# Fitting a nanobody to a bacterial DNA glycosylase

How can a binder grip a surface where acidic side chains lie beside nonpolar ones? Carboxylates that lose their water need new polar partners, while the neighbouring hydrocarbon needs a close fit. Here a nanobody faces that problem on a putative bacterial 3-methyladenine DNA glycosylase. All structures and binding changes below are computed predictions, not observations.

Target: MHRVEETLLAGDATDVAPDLLGMYLALGDRLVQIVEVEAYTMDDPASHSFRGRTPRNSVMFGPPGVLYVYLVYGIHHCVNLVTGPEGDGQAVLIRGGIVAGLARTAADGPGKLARALGVDLSWNGRSAAVFRAGRAPAMGVIATPRIGISRAVDWPRRWVATGL

Starting nanobody: EVQLVESGGGLVQPGGSLRLSCAASGFTFSYYAMSWVRQAPGKGLEWIGRIYIAGSTVYNPSLKSLVTISRDNSKNTLYLQMNSLRAEDTATYYCARKAKRSDGYDYWGQGTTVTVSS

A model of the two together, with the target as the first chain:
Amino acid sequence: MHRVEETLLAGDATDVAPDLLGMYLALGDRLVQIVEVEAYTMDDPASHSFRGRTPRNSVMFGPPGVLYVYLVYGIHHCVNLVTGPEGDGQAVLIRGGIVAGLARTAADGPGKLARALGVDLSWNGRSAAVFRAGRAPAMGVIATPRIGISRAVDWPRRWVATGL
Amino acid sequence: EVQLVESGGGLVQPGGSLRLSCAASGFTFSYYAMSWVRQAPGKGLEWIGRIYIAGSTVYNPSLKSLVTISRDNSKNTLYLQMNSLRAEDTATYYCARKAKRSDGYDYWGQGTTVTVSS
């Protein structure tokens, strides 16, 4: 496996997100193969960053490769990988993955993925490693609208790997 | 100045194959996702597919089995391989650069014409 360079992660979230499919997110000794992602940018009405920097979302404006983690309804964590140049307020939500040795449904939603990785708010602002295999996996990619948003509902900024 | 120049079009028999090229200049090609789009005579634009920076591809489902998009960043060139061509594939084929923070395109080539006819 090869570590993904910061220069790739410094790319625009709408470009980086589909390229993350099939790659591996590593947090401590836990590893997940990424299979579902969504992109968020500052000029996107569905983004936490849309109205600018706040204390809650400040990590989203950080350097590429840090995690932006937030808690939803006090029970679910969502794990985002910050992309783009520092200050741009862009991120990729990791919505689903495959963890070796677990059922294929163990991380098939954003809250389930965070639980499978053992992620809580202590990860907010910490750097994560992303790895690619030496040979690209055989997979297809589909693009769809994002799930669970109330604005920009028709923007095709969700990507799903097929055949993994 | 950003330029996209398609080539490789021409007359081809039904069942044949063709590879189109798009030469890019005036920007850092490797930093952009790229798409192919076509327009049959008298019809609207039909999106073919997109290739992202690290090589991931998304295709129009109706064309997925007929086309392959690739890129060579060392040559600043985007490719479209088309197989098993039919008369309905007669069209002008365009390459287009995906805009940042957008699902649309900021620059288009002039197009290359493919005619499938016996």

Numbering runs sequentially along each chain, without an antibody scheme. Every mutation is in the nanobody, and each mutant is built from and compared with the template, the best design so far.

## 1. Y52M/R101V

Is predicted binding to the target diminished in the Y52M/R101V mutant?

Result: Yes, greatly diminished. In the template, Y52 of CDR2 rests against target D15, P18 and W159 and hydrogen-bonds to W159, while R101 of CDR3 forms a salt bridge with target D88. Methionine lacks the ring and hydroxyl, and valine lacks the charge. Either loss could explain why the mutant cannot be placed reliably on the target.

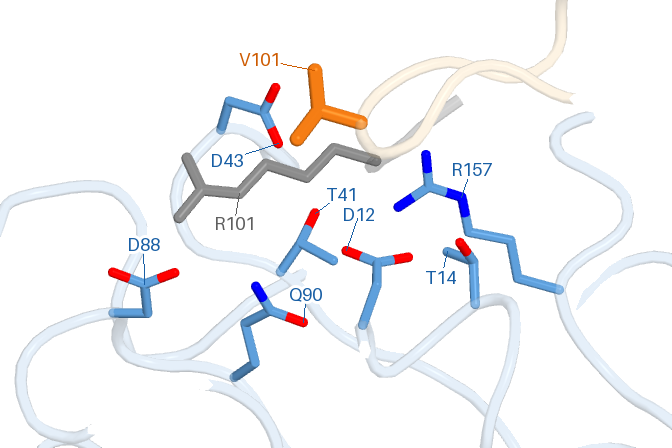
R101V overlaid on the template's pose near target D12, D88 and R157, with the old side chain gray, the new one orange and target residues blue. Only one of the repeated predictions is pictured each time, with dashes for its possible hydrogen bonds; the text counts only contacts that most of the models share.

## 2. Y52H/V58L

What is the verdict on Y52H/V58L: a help, a hindrance or neither?

Result: A severe predicted hindrance, with no dependable binding geometry. Histidine is shorter than tyrosine and may fail to reach target W159. Leucine adds bulk where the binder's V58 sits against target V141. Both changes look modest, but their effects cannot be separated.

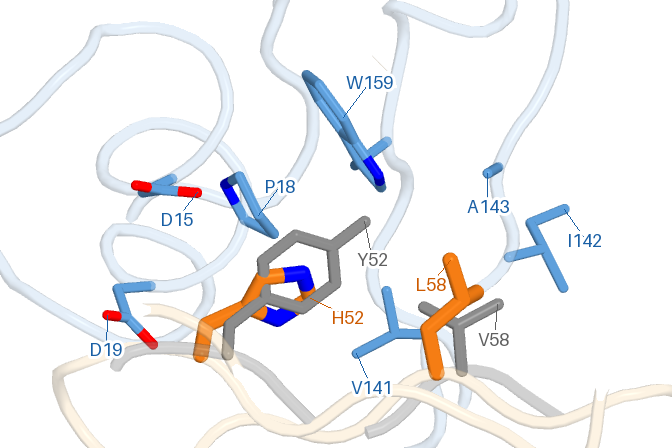
Y52H/V58L with target D15, P18, V141 and W159.

## 3. Y31D/T57V

Is Y31D/T57V an upgrade?

Result: Yes, a predicted upgrade, and it becomes the template. Before and after mutation, position 31 in CDR1 only grazes target D15, and position 57 in CDR2 only grazes target V141. These contacts do not explain the gain, and neither mutation can take sole credit.

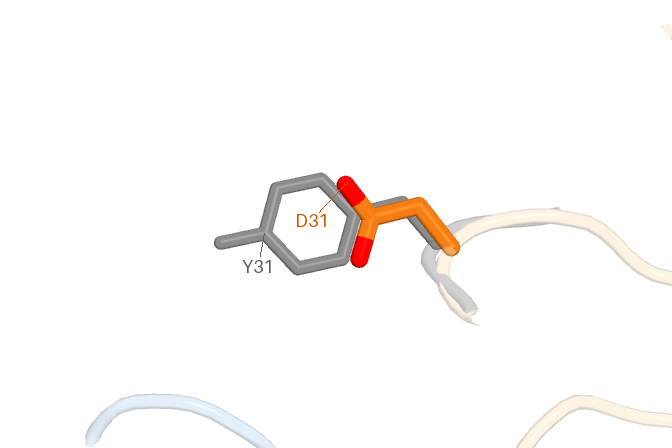
Y31D, with no target residue close enough to be drawn.

## 4. Y52H/K100N

How does Y52H/K100N change binding?

Result: It sharply erodes predicted binding, and no convincing complex emerges. The template's K100, in CDR3, pairs with target D15 through a salt bridge that neutral asparagine cannot make. Y52H again removes the hydroxyl that bonds to target W159. Its presence in two poor mutants casts suspicion on it without isolating its effect.

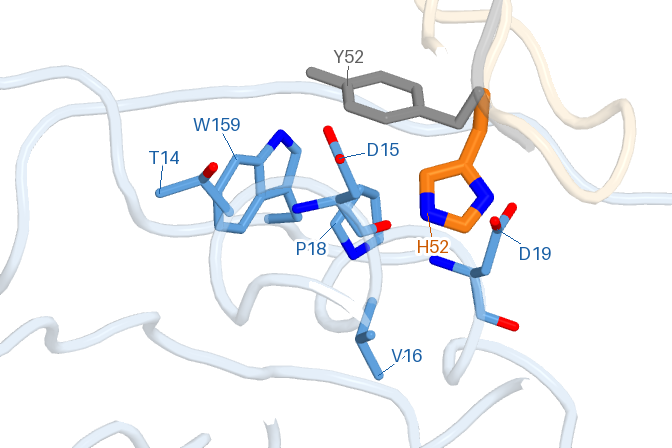
Y52H overlaid on the template's pose, with target D15, P18 and W159.

## 5. K98R/S102I

Is it true that K98R/S102I would leave binding unaffected?

Result: No, predicted binding drops steeply, and the mutant's placement is uncertain. In the template's CDR3, K98 lies against target T14, hydrogen-bonds to it and forms a salt bridge with target D15. Arginine keeps the charge, but its broader tip may not fit. Alternatively, isoleucine may crowd position 102, where serine just brushes target T14 and R157.

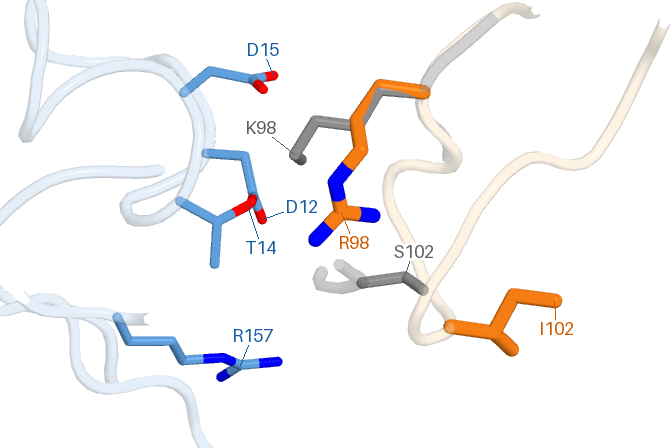
K98R/S102I overlaid on the template's pose, with target T14, D15 and R157.

## 6. S56R/R101T

Does S56R/R101T reduce the binder's predicted affinity?

Result: Yes, it reduces it greatly. The template's S56, in CDR2, hydrogen-bonds to the backbone of target P18 and engages target D19 through both side chain and backbone. Arginine could complement an aspartate, but is probably too long for this close arrangement. Threonine at 101 also gives up the salt bridge to target D88. No reliable structure distinguishes these explanations.

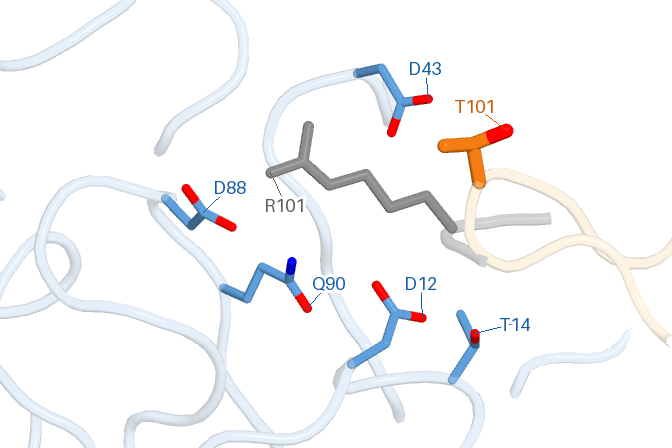
R101T overlaid on the template's pose, with target D12, D43 and D88.

## 7. A54R/D103F

Is modelled binding diminished in the A54R/D103F mutant?

Result: Yes, heavily, leaving no trustworthy bound arrangement. The binder's small A54 nestles against target D19 and bonds to it through the backbone, an approach that arginine might obstruct. In CDR3, D103 leans on target P156 and R157 and pairs with the latter's positive charge, which phenylalanine cannot do.

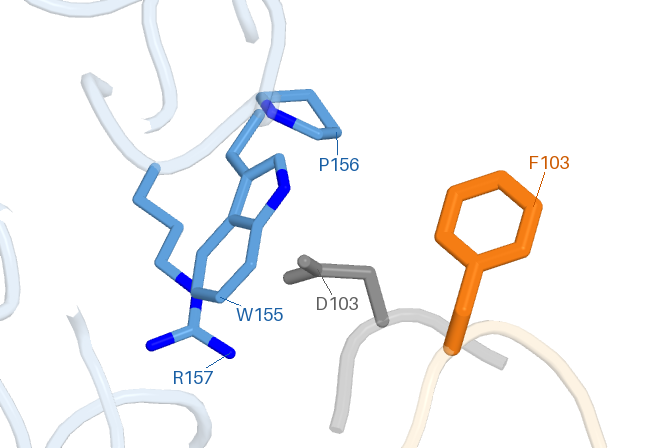
D103F overlaid on the template's pose, with target W155, P156 and R157.

## 8. S56T/V57K

Is S56T/V57K a help, a hindrance or neither for binding?

Result: A large predicted help, and this mutant, still carrying Y31D, becomes the template. T56 retains serine's hydrogen bonds to target P18 and D19 and now also packs against both, plausibly thanks to its extra methyl group. K57, like the valine before it, hardly meets target V141, though its charge may suit the acidic site. The visible gain is at 56, but either mutation could contribute.

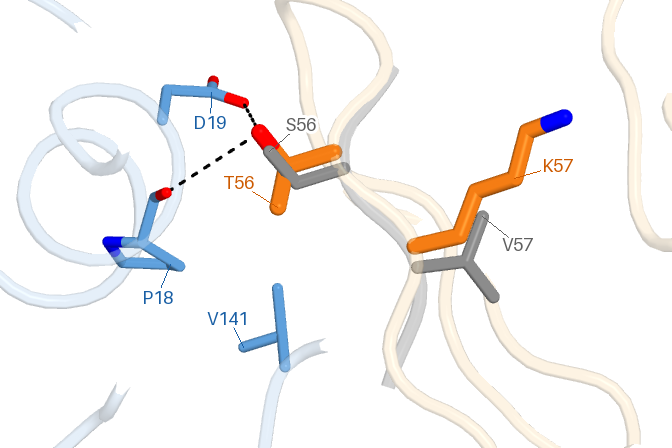
S56T/V57K with target P18, D19 and V141.

## 9. Y52N/G55Y

Does Y52N/G55Y count as an upgrade?

Result: No, it is a major predicted downgrade, with no well-defined complex. Asparagine cannot reproduce the broad face that the binder's Y52 presents to target D15 and P18. G55 makes only glancing contact with target D19, but glycine may allow a turn in CDR2 that tyrosine would strain.

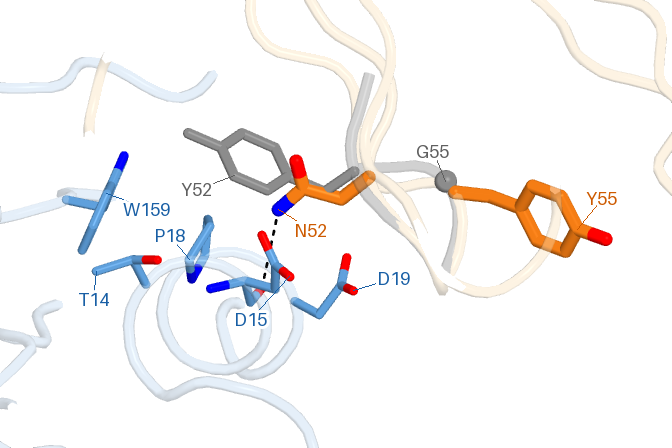
Y52N/G55Y with target D15, P18, D19 and W159.

## 10. A54F/K98N

Briefly, what does A54F/K98N do to binding?

Result: It badly erodes computed binding, and the nanobody finds no clear seat. Phenylalanine puts a large ring where A54 closely approaches target D19, while asparagine removes the charge that K98 offers target D15. Crowding and a lost salt bridge are both plausible causes.

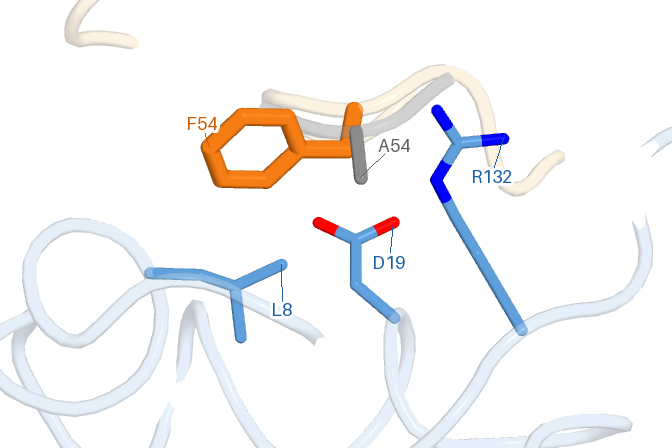
A54F with target L8, D19 and R132.

## 11. G55K/T56L

Is it true that binding would be unaffected by G55K/T56L?

Result: No, it is predicted to fall a long way. L56 packs against target P18 and V141, but threonine's hydrogen bonds to target P18 and D19 are gone. K55 stays at the fringe of target D19 and gains no salt bridge. Nonpolar contact seems a poor substitute for the hydroxyl's bonds, although losing glycine may also matter.

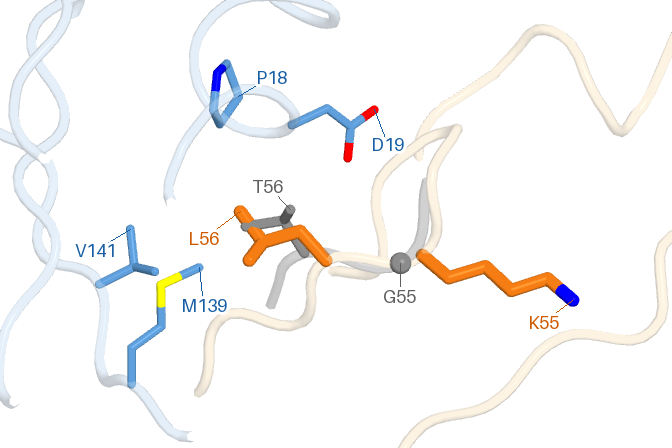
G55K/T56L with target P18, D19, M139 and V141.

## 12. Y52K/K57N

Does Y52K/K57N reduce the expected affinity for the target?

Result: Yes, drastically, and the binding geometry is unresolved. Lysine at 52 might seem a good partner for target D15, but a flexible chain probably cannot replace a ring fitted against target D15 and P18. K57N also removes a positive charge at the interface's edge.

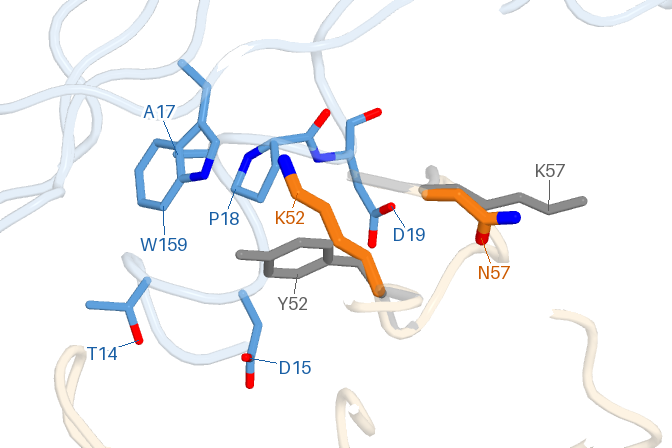
Y52K/K57N overlaid on the template's pose, with target D15, P18 and W159.

## 13. Y52E/A54R

Is binding expected to be diminished with Y52E/A54R?

Result: Yes, severely, with no credible placement on the target. Glutamate at 52 sacrifices the ring and would bring negative charge near target D15. A54R again puts a long side chain beside target D19, where bulk may outweigh any attraction.

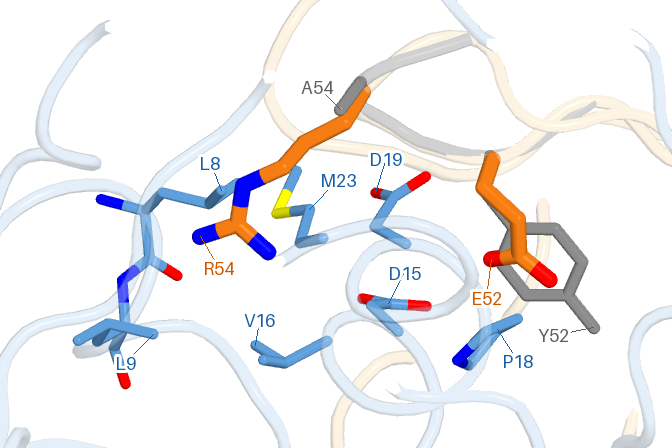
Y52E/A54R overlaid on the template's pose, with target D15, P18 and D19.

## 14. Y52F/D103L

What is the verdict on Y52F/D103L: help, hindrance or neither?

Result: A predicted hindrance, though a less severe one. F52 lies against target D15, P18 and W159 but loses the hydrogen bond to W159. L103 contacts target P156 and W159 but loses the salt bridge to target R157. The modelled complex persists, suggesting that the ring at 52 helps seat the binder and that one or both polar links add strength.

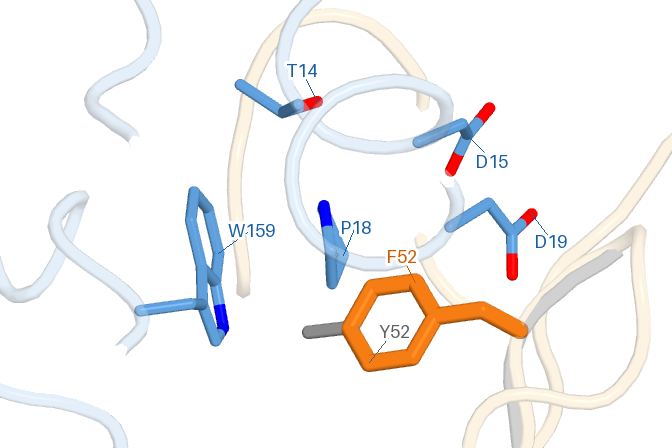
Y52F with target D15, P18 and W159.

## 15. K57T/S102R

Is K57T/S102R an upgrade?

Result: No, a predicted downgrade. Position 57 still only skims target V141, and position 102 only skims target T14 and R157. The binder's A54 even gains a contact with target L8, so the contacts do not account for the decline. Losing lysine's charge or placing arginine near target R157 might contribute.

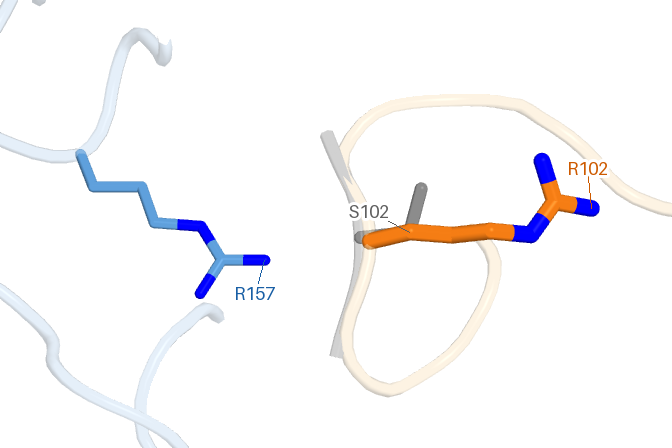
S102R with target R157.

## What the target wants

The best design is mutant 8, which differs from the start by Y31D/S56T/T57K and is predicted to bind far better.

Final nanobody: EVQLVESGGGLVQPGGSLRLSCAASGFTFSDYAMSWVRQAPGKGLEWIGRIYIAGTKVYNPSLKSLVTISRDNSKNTLYLQMNSLRAEDTATYYCARKAKRSDGYDYWGQGTTVTVSS

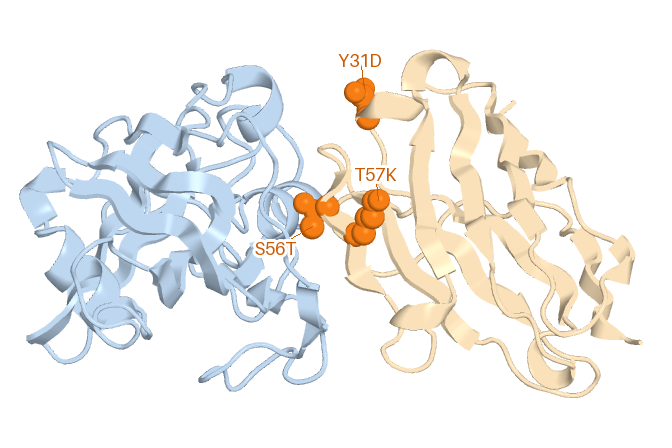
The final complex, with the target pale blue, the binder pale orange and the side chains of Y31D/S56T/T57K as orange spheres.

The predictions favor a CDR2 that fits closely around target D15, P18 and D19. That means tyrosine at binder position 52, for packing and a hydrogen bond to target W159, and a small hydroxyl-bearing side chain at 56, threonine in the best design. The backbones of binder I53 and A54 bond to target D19, positions 54 and 55 stay small, and V58 covers target V141. Binder D31 and K57 accompany the gains, but their roles are unclear.

In CDR3, the predictions favor matched charges: K98 and K100 for target D15, R101 for target D88, and D103 for target R157.

Because mutations come in pairs, each preference is an inference. Together, the predictions argue against removing the ring at 52, adding bulk at 54 or 55, trading hydrogen bonds or salt bridges for nonpolar contact, and adding positive charge without regard to fit.